The target is bacteriophage lambda head decoration protein D: MAVTVNLNDNGVSVDNSKDSIVIIEVQAAIKGGKSLDTTGYTLDVINAGHIIIKETATENYKPMPLTTGNTVYDTLPVGHTYVGVLIATILTKRPFAAVMLEGYVNENASPFSVASIKAAFMTATLNEIKFRGDLT

The starting design is a 77-residue minibinder: SNETLPEREERMFKGLMPRFDWIKENHPDYAEGVLKKIGVKYEDDNYASAWEAIAKFVQVLVKEGKLSFEKFEARFQ

Folding the sequences together gives this model.
Amino acid sequence: MAVTVNLNDNGVSVDNSKDSIVIIEVQAAIKGGKSLDTTGYTLDVINAGHIIIKETATENYKPMPLTTGNTVYDTLPVGHTYVGVLIATILTKRPFAAVMLEGYVNENASPFSVASIKAAFMTATLNEIKFRGDLT
Amino acid sequence: SNETLPEREERMFKGLMPRFDWIKENHPDYAEGVLKKIGVKYEDDNYASAWEAIAKFVQVLVKEGKLSFEKFEARFQ
């Protein structure tokens, strides 16, 4: 069941209808209000299931970058670590995030395929976040 | 949970060290190559470098078919 929620900020709408599909279970989280550094992130919305990374020098959390064309994850930037997964869809202009640290994610419902980074992500997070591909 | 975020990060770094050590021992040519590309010295006691290097090593080795992710992780269960 898809539900579109209009979280207007100067005409930008948020579709969060997949949040409860992509986020199966949160076992541990940084609760909401974690401000993301969105420098260089060009989409207006960051969807639930987006990979979250941290810049070690600044302790800044960021959405994992996408390649040109905004269709696949880029490589992990230098000086960054994998942290978790965005729990709820947010506006890029109001990037106050809840971040899953432990739990289960529906891989097939993820906003972008995690295939290229999944093994590295799961290794870096010590398998505390699991991707379930059979729960569509 | 009573664990603070810094305490969790410390626990995660310590859990990464056996993985880092295994990669250095079993795939030293890939480890050295990746470290040179990202500008990090190949040193055992740099936890921030270990986190980044582990993520990049595993991604490369699995993508090239030189590591089975499932078998790799089973060693550390």

The site combines a target helix (A119 to T125), its flanking loops, a segment running from L76 to Y82, and strand residues including I30, L101 and E102. Binder helix 1 meets the acidic target residues E102 and E128 and the hydrophobic L126. Binder helix 3 spans the L76 segment and the target helix, which helix 4 also contacts. Every structure and effect on binding described here comes from computation, not experiment.

## Round 1: Q59V

Q59V, in binder helix 3, greatly reduces predicted binding. Q59 hydrogen-bonds to the backbone of target S116, which the short, nonpolar valine side chain cannot do. The variant has no reliable placement on the target, so this explanation is an inference.

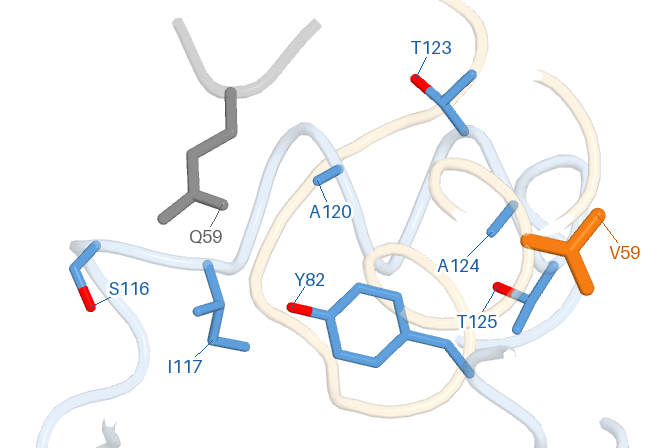
Q59V overlaid on the earlier pose near target S116, I117 and A120, with the old side chain gray, the new one orange and target residues blue. Only one of the repeated predictions is pictured each time, with dashes for its possible hydrogen bonds; the text follows the consensus of the predictions, so the two can differ.

## Round 2: R8Y

The helix 1 replacement R8Y has a strongly negative predicted effect. R8 lies against target L101, hydrogen-bonds to its backbone and forms a salt bridge with target E128. Tyrosine's position is uncertain, but a neutral ring probably cannot stand in for a long, positive side chain.

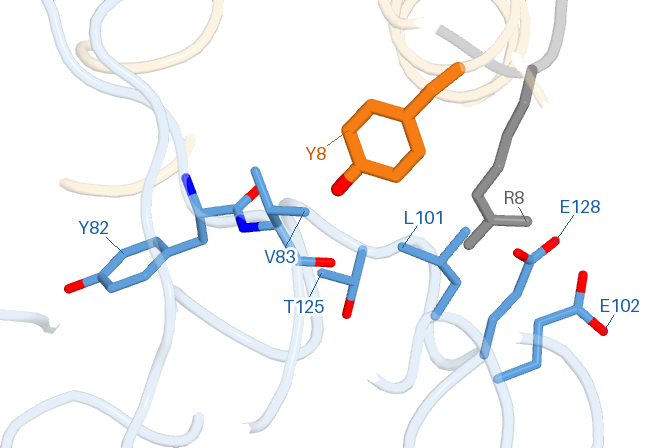
R8Y overlaid on the earlier pose, with target L101, E102 and E128.

## Round 3: E73L

With E73L in helix 4, predicted binding falls sharply. E73 hydrogen-bonds to target T123 and N127. Leucine has no polar group to accept those bonds, a plausible cause, although the complex is too uncertain to confirm it.

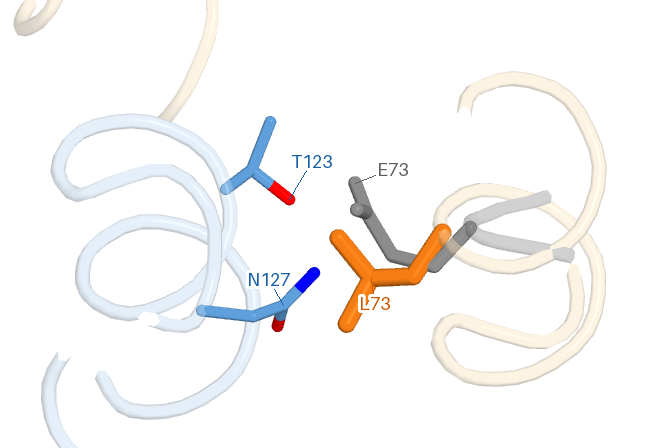
E73L on the earlier pose, beside target T123 and N127.

## Round 4: F69M

F69M, also in helix 4, leaves predicted binding much reduced. The F69 ring rests against A119 and M122 of the target helix. No dependable pose emerges for methionine, whose flexible chain may be a poor substitute for a flat ring despite being hydrophobic.

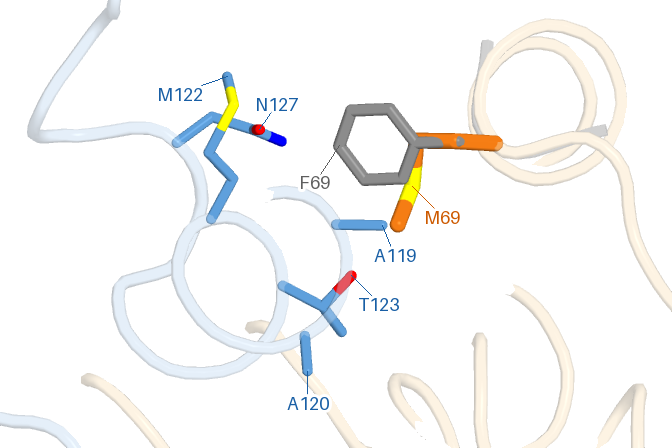
F69M on the earlier pose, facing target A119, M122 and T123.

## Round 5: Q59N and F69W

Together, Q59N and F69W have a large negative predicted effect. Asparagine keeps the amide but may not reach the backbone of target S116, while tryptophan may crowd target A119 and M122. The new contacts are unresolved, and neither replacement can be blamed alone.

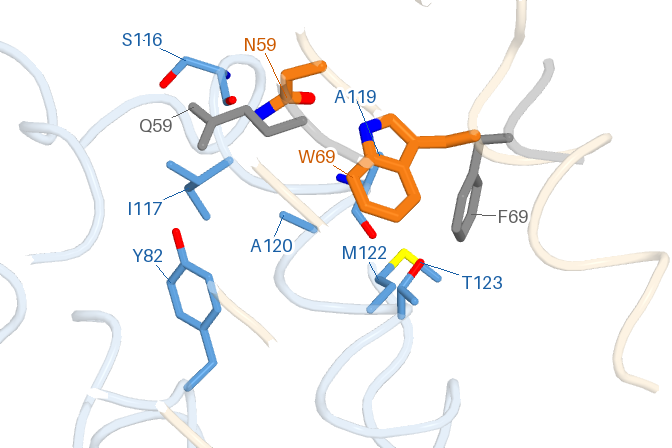
Q59N and F69W overlaid on the earlier pose, with target S116, A119 and M122.

## Round 6: F57L

F57L, in helix 3, improves predicted binding and is carried forward in the running best. Neither phenylalanine nor leucine makes a persistent contact with the target here, so direct contacts do not explain the gain. The smaller side chain may alter how the binder's own helices settle together.

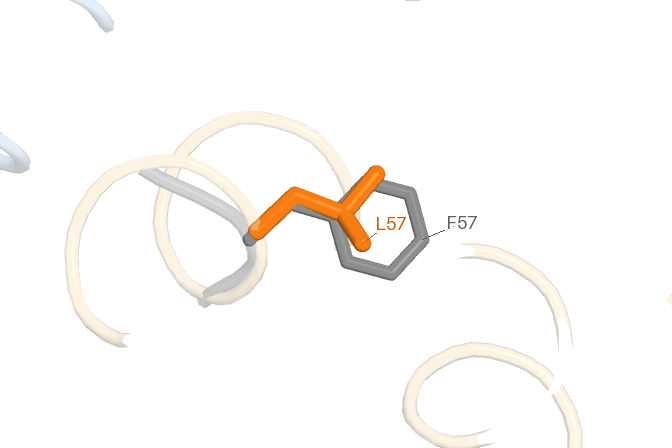
F57L, with no target residue near enough to be drawn.

## Round 7: Q59H and F69W

Pairing Q59H with F69W puts predicted binding far below the running best. There, Q59 bonds to the backbone of target S116, and F69 covers target A119, M122 and T123. Histidine may lack the right bonding geometry, or tryptophan may be too large. The variant cannot be placed reliably, and the two effects remain entangled.

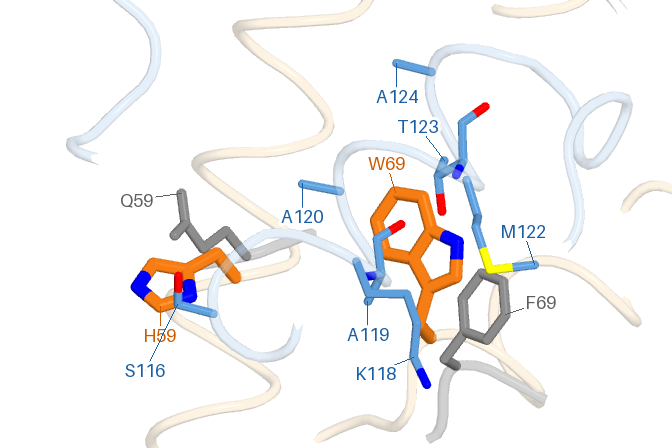
Q59H and F69W on the earlier pose, near target S116, A119, M122 and T123.

## Round 8: R11Y and E52M

For R11Y in helix 1 with E52M in helix 3, the predicted effect is strongly negative. R11 forms salt bridges with target E102 and E128, while E52 touches target V78 and hydrogen-bonds to the G79 backbone. Losing either set of polar interactions could account for the result, though the new arrangement is undetermined.

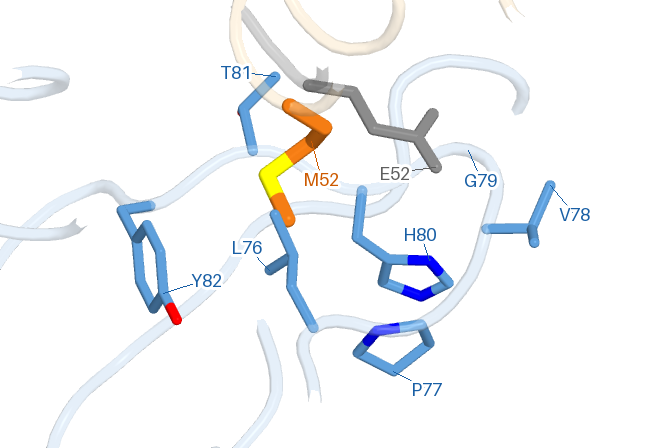
E52M overlaid on the earlier pose, along target V78, G79 and H80.

## Round 9: E73D

The conservative replacement E73D greatly reduces predicted binding. E73 both lies against and hydrogen-bonds to target T123 and N127. Aspartate keeps the charge but is one methylene shorter, and it yields no trustworthy pose. Taken with E73L, this suggests that the position needs reach as well as polarity.

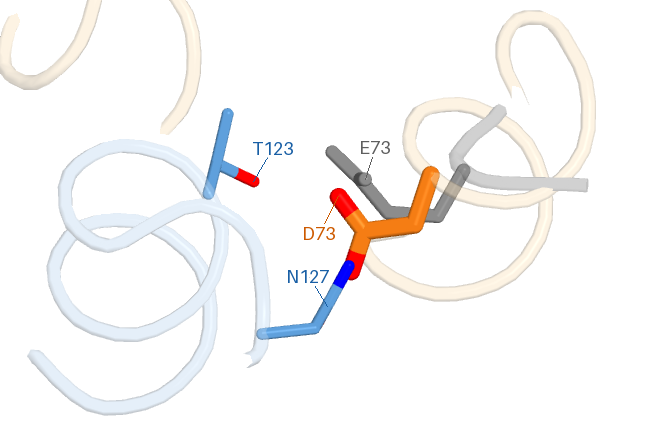
E73D on the earlier pose, with target T123 and N127.

## Round 10: A55F and F69Y

A55F in helix 3 and F69Y in helix 4 bring a steep drop in predicted binding. The small A55 sits against target Y82, where a phenyl ring may not fit. Tyrosine at 69 adds a hydroxyl to a ring that faces nonpolar target A119 and M122. Either could be responsible, and the variant's contacts are unclear.

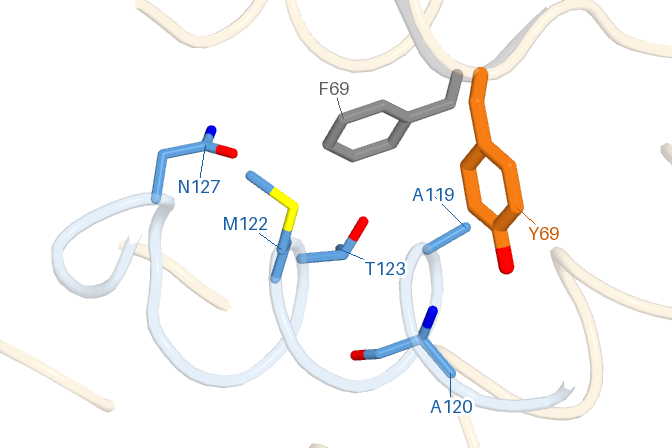
F69Y overlaid on the earlier pose, beside target A119, M122 and T123.

## Round 11: I54V and K56Q

I54V and K56Q, both in helix 3, have a positive predicted effect, and both join the running best. Their own contacts hardly change: valine grazes target T123 as isoleucine does, and glutamine keeps lysine's hydrogen bond to the backbone of target L76.

Elsewhere, binder R8 gains a salt bridge with target E102, binder K37 meets target V78, and binder L16 trades target A124 for T123. A small repositioning may underlie the gain, which cannot be assigned to either replacement.

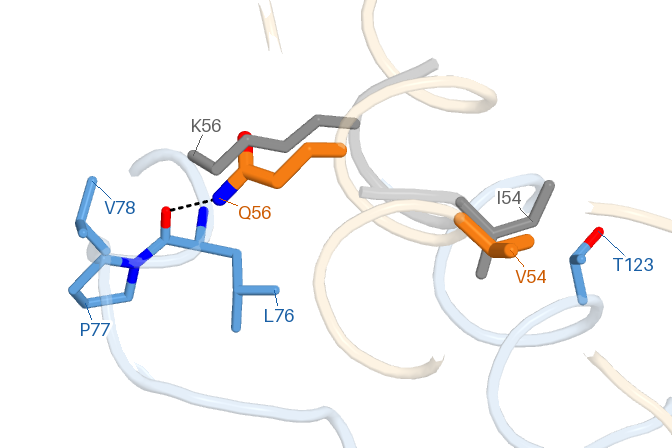
I54V and K56Q with target L76, P77, V78 and T123.

## Round 12: V58L and F72S

With V58L in helix 3 and F72S in helix 4, predicted binding is much reduced. V58 contacts target A119, A120 and T123, whereas leucine shifts to A120, T123 and A124. Position 72 stays marginal, skimming target T123 before and M122 and N127 after.

Binder Q56 moves its backbone bond from target L76 to P77, and binder Q59 gains contacts with target L76 and Y82. Meanwhile, binder A55 and K37 lose target Y82 and V78, respectively. The longer leucine may displace helix 3, or removing the ring may loosen the binder's fold.

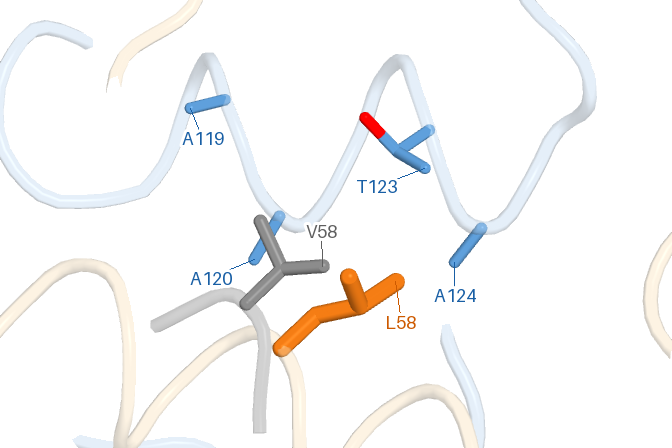
V58L against target A119, A120, T123 and A124.

## Round 13: R8N

The predicted effect of R8N is large and negative. In the running best, R8 pairs with target E102 and E128 as well as engaging L101. Asparagine only brushes L101, and binder L16 loses target T123. As with R8Y, the likely deficit is a positive charge on a side chain long enough to reach the acidic patch.

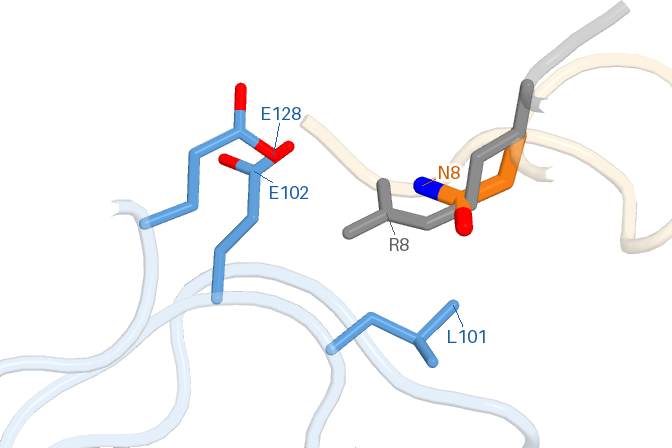
R8N with target L101, E102 and E128.

## Round 14: M12L and Q59W

Combining M12L in helix 1 with Q59W sharply lowers predicted binding. M12 lies on target T125 and L126, while Q59 bonds to the backbone of target S116 and touches I117. The variant's pose is unresolved. Round 1 makes the loss of glutamine a reasonable suspect, but a contribution from M12L is not excluded.

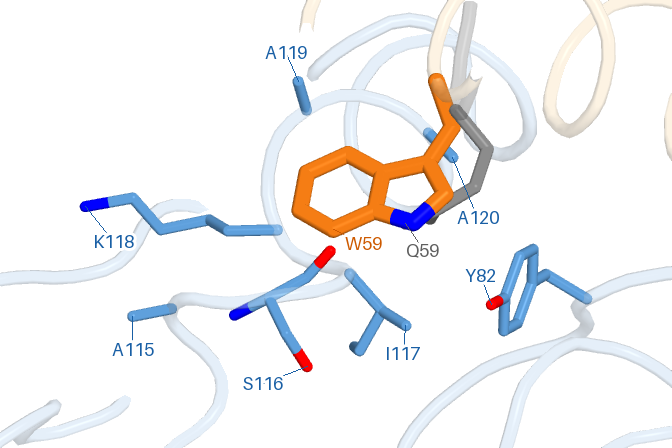
Q59W overlaid on the earlier pose, near target S116, I117 and A120.

## Round 15: W51N

W51N, in helix 3, gives improved predicted binding and enters the running best. Tryptophan contacts target T81 and A124 and hydrogen-bonds to the A124 backbone. Asparagine retains T81 and bonds instead to the backbone of target Y82.

Binder V54 now rests against target T123, binder Q59 reaches target T75, and binder L16 returns from target T123 to A124. Binder E9 is no longer close to the like-charged target E59, although binder A48 loses target T56. The compact amide may let helix 3 seat more closely while still supplying a hydrogen bond.

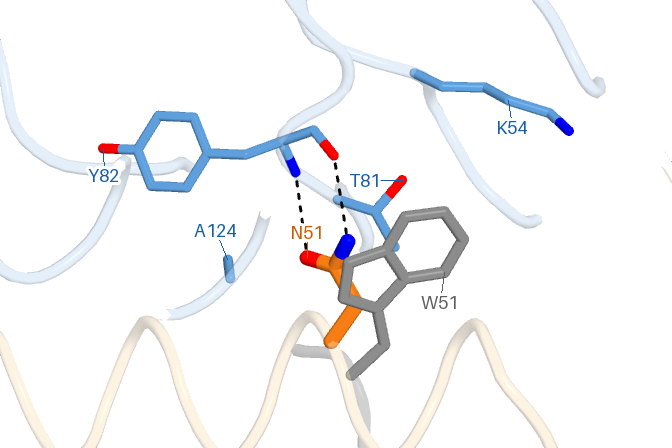
W51N with target K54, T81, Y82 and A124.

## Round 16: L5I

L5I, in helix 1, leaves predicted binding essentially unchanged and is not retained. Both isomers contact target I30, suggesting that this hydrophobic contact is insensitive to where the side chain branches.

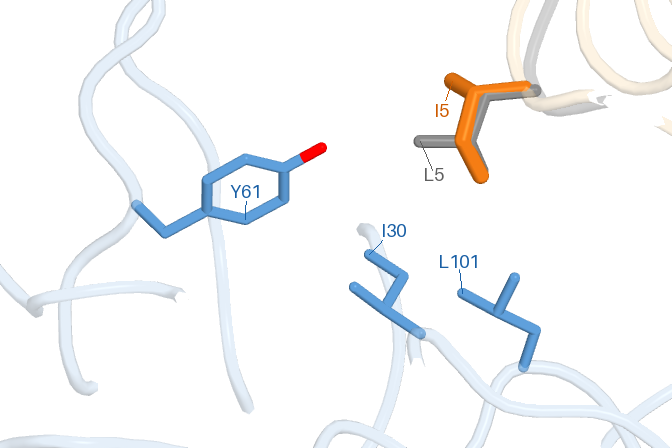
L5I near target I30, Y61 and L101.

## Round 17: G15N

G15N, further along helix 1, has a roughly neutral predicted effect, so the running best keeps glycine. Asparagine turns a glancing approach to target L126 into a fuller contact. Binder M12, L16 and R19 already surround that leucine, which may leave little to gain.

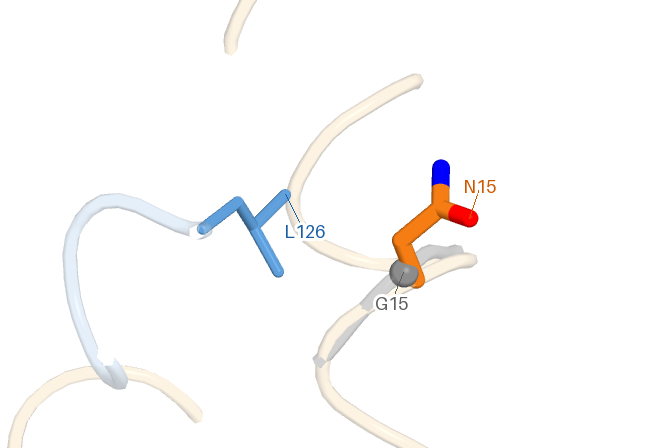
G15N beside target L126.

## Round 18: L5E and Q56M

After L5E and Q56M, predicted binding is about the same, and neither is carried forward. Position 5 exchanges its contact with target I30 for a salt bridge with target K54. Position 56 gives up the backbone bond to target L76 for nonpolar contact with V78. Binder R8 also loses its bond to the target L101 backbone and its interactions with E102. These gains and losses may cancel.

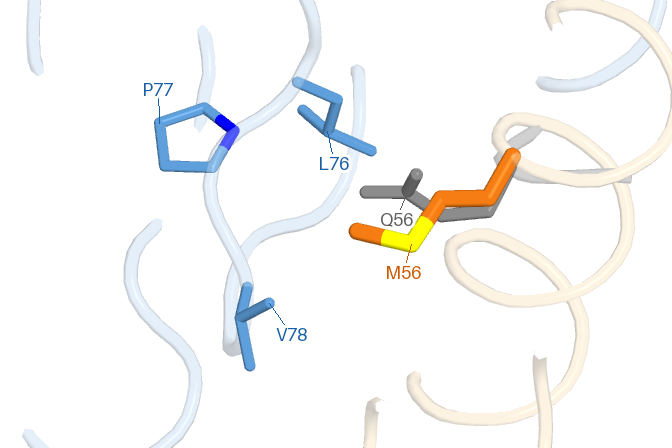
Q56M alongside target L76, P77 and V78.

## Round 19: M12V

M12V makes no appreciable difference to predicted binding, and methionine stays. The shorter valine keeps target L126 but not T125. Binder L16 also loses L126, and binder R8 lies less closely against target E102. A smaller hydrophobic side chain appears adequate at position 12.

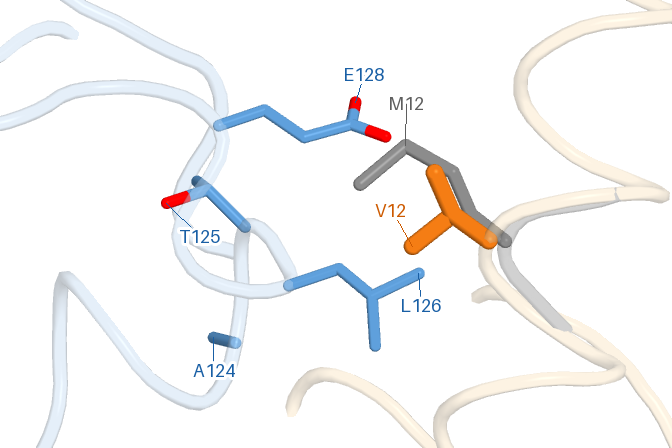
M12V with target A124, T125, L126 and E128.

## Final design and interface preferences

The best design overall carries W51N, I54V, K56Q and F57L. Its predicted binding is greatly improved over the start, and its interface is modelled with confidence.

Its sequence is: SNETLPEREERMFKGLMPRFDWIKENHPDYAEGVLKKIGVKYEDDNYASANEAVAQLVQVLVKEGKLSFEKFEARFQ

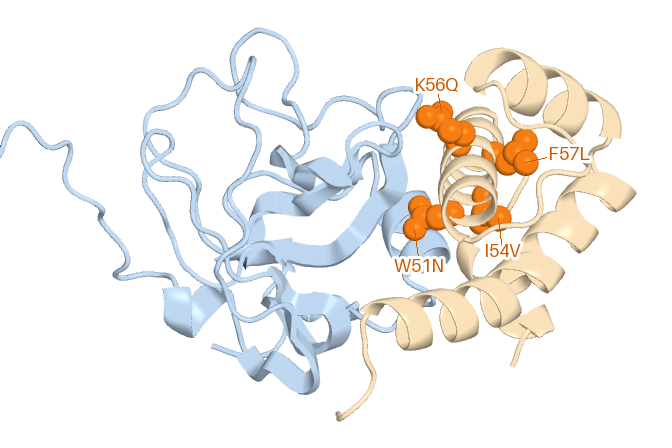
The whole final complex, with the target pale blue, the binder pale orange and side chains that differ from the start as orange spheres.

The predictions favor long, positive side chains facing target E102 and E128, most clearly binder R8 and probably R11. They also favor polar groups with sufficient reach: glutamine at binder 59 for the target S116 backbone, and glutamate at 73 for target T123 and N127. Phenylalanine is preferred at binder 69 against the target helix, and asparagine over tryptophan at 51 beside target T81 and Y82. Leucine is favored at binder 57, away from direct contact, while V54 and Q56 are supported only as a pair. Binder positions 5, 12 and 15 tolerate some variation without predicted benefit.

The changes to avoid, on these predictions, are shortening or removing the polar side chains at binder 8, 59 and 73, and giving up the ring at 69. Added bulk at 55, 58, 59 or 69 also looks unfavorable, although that evidence comes only from paired replacements.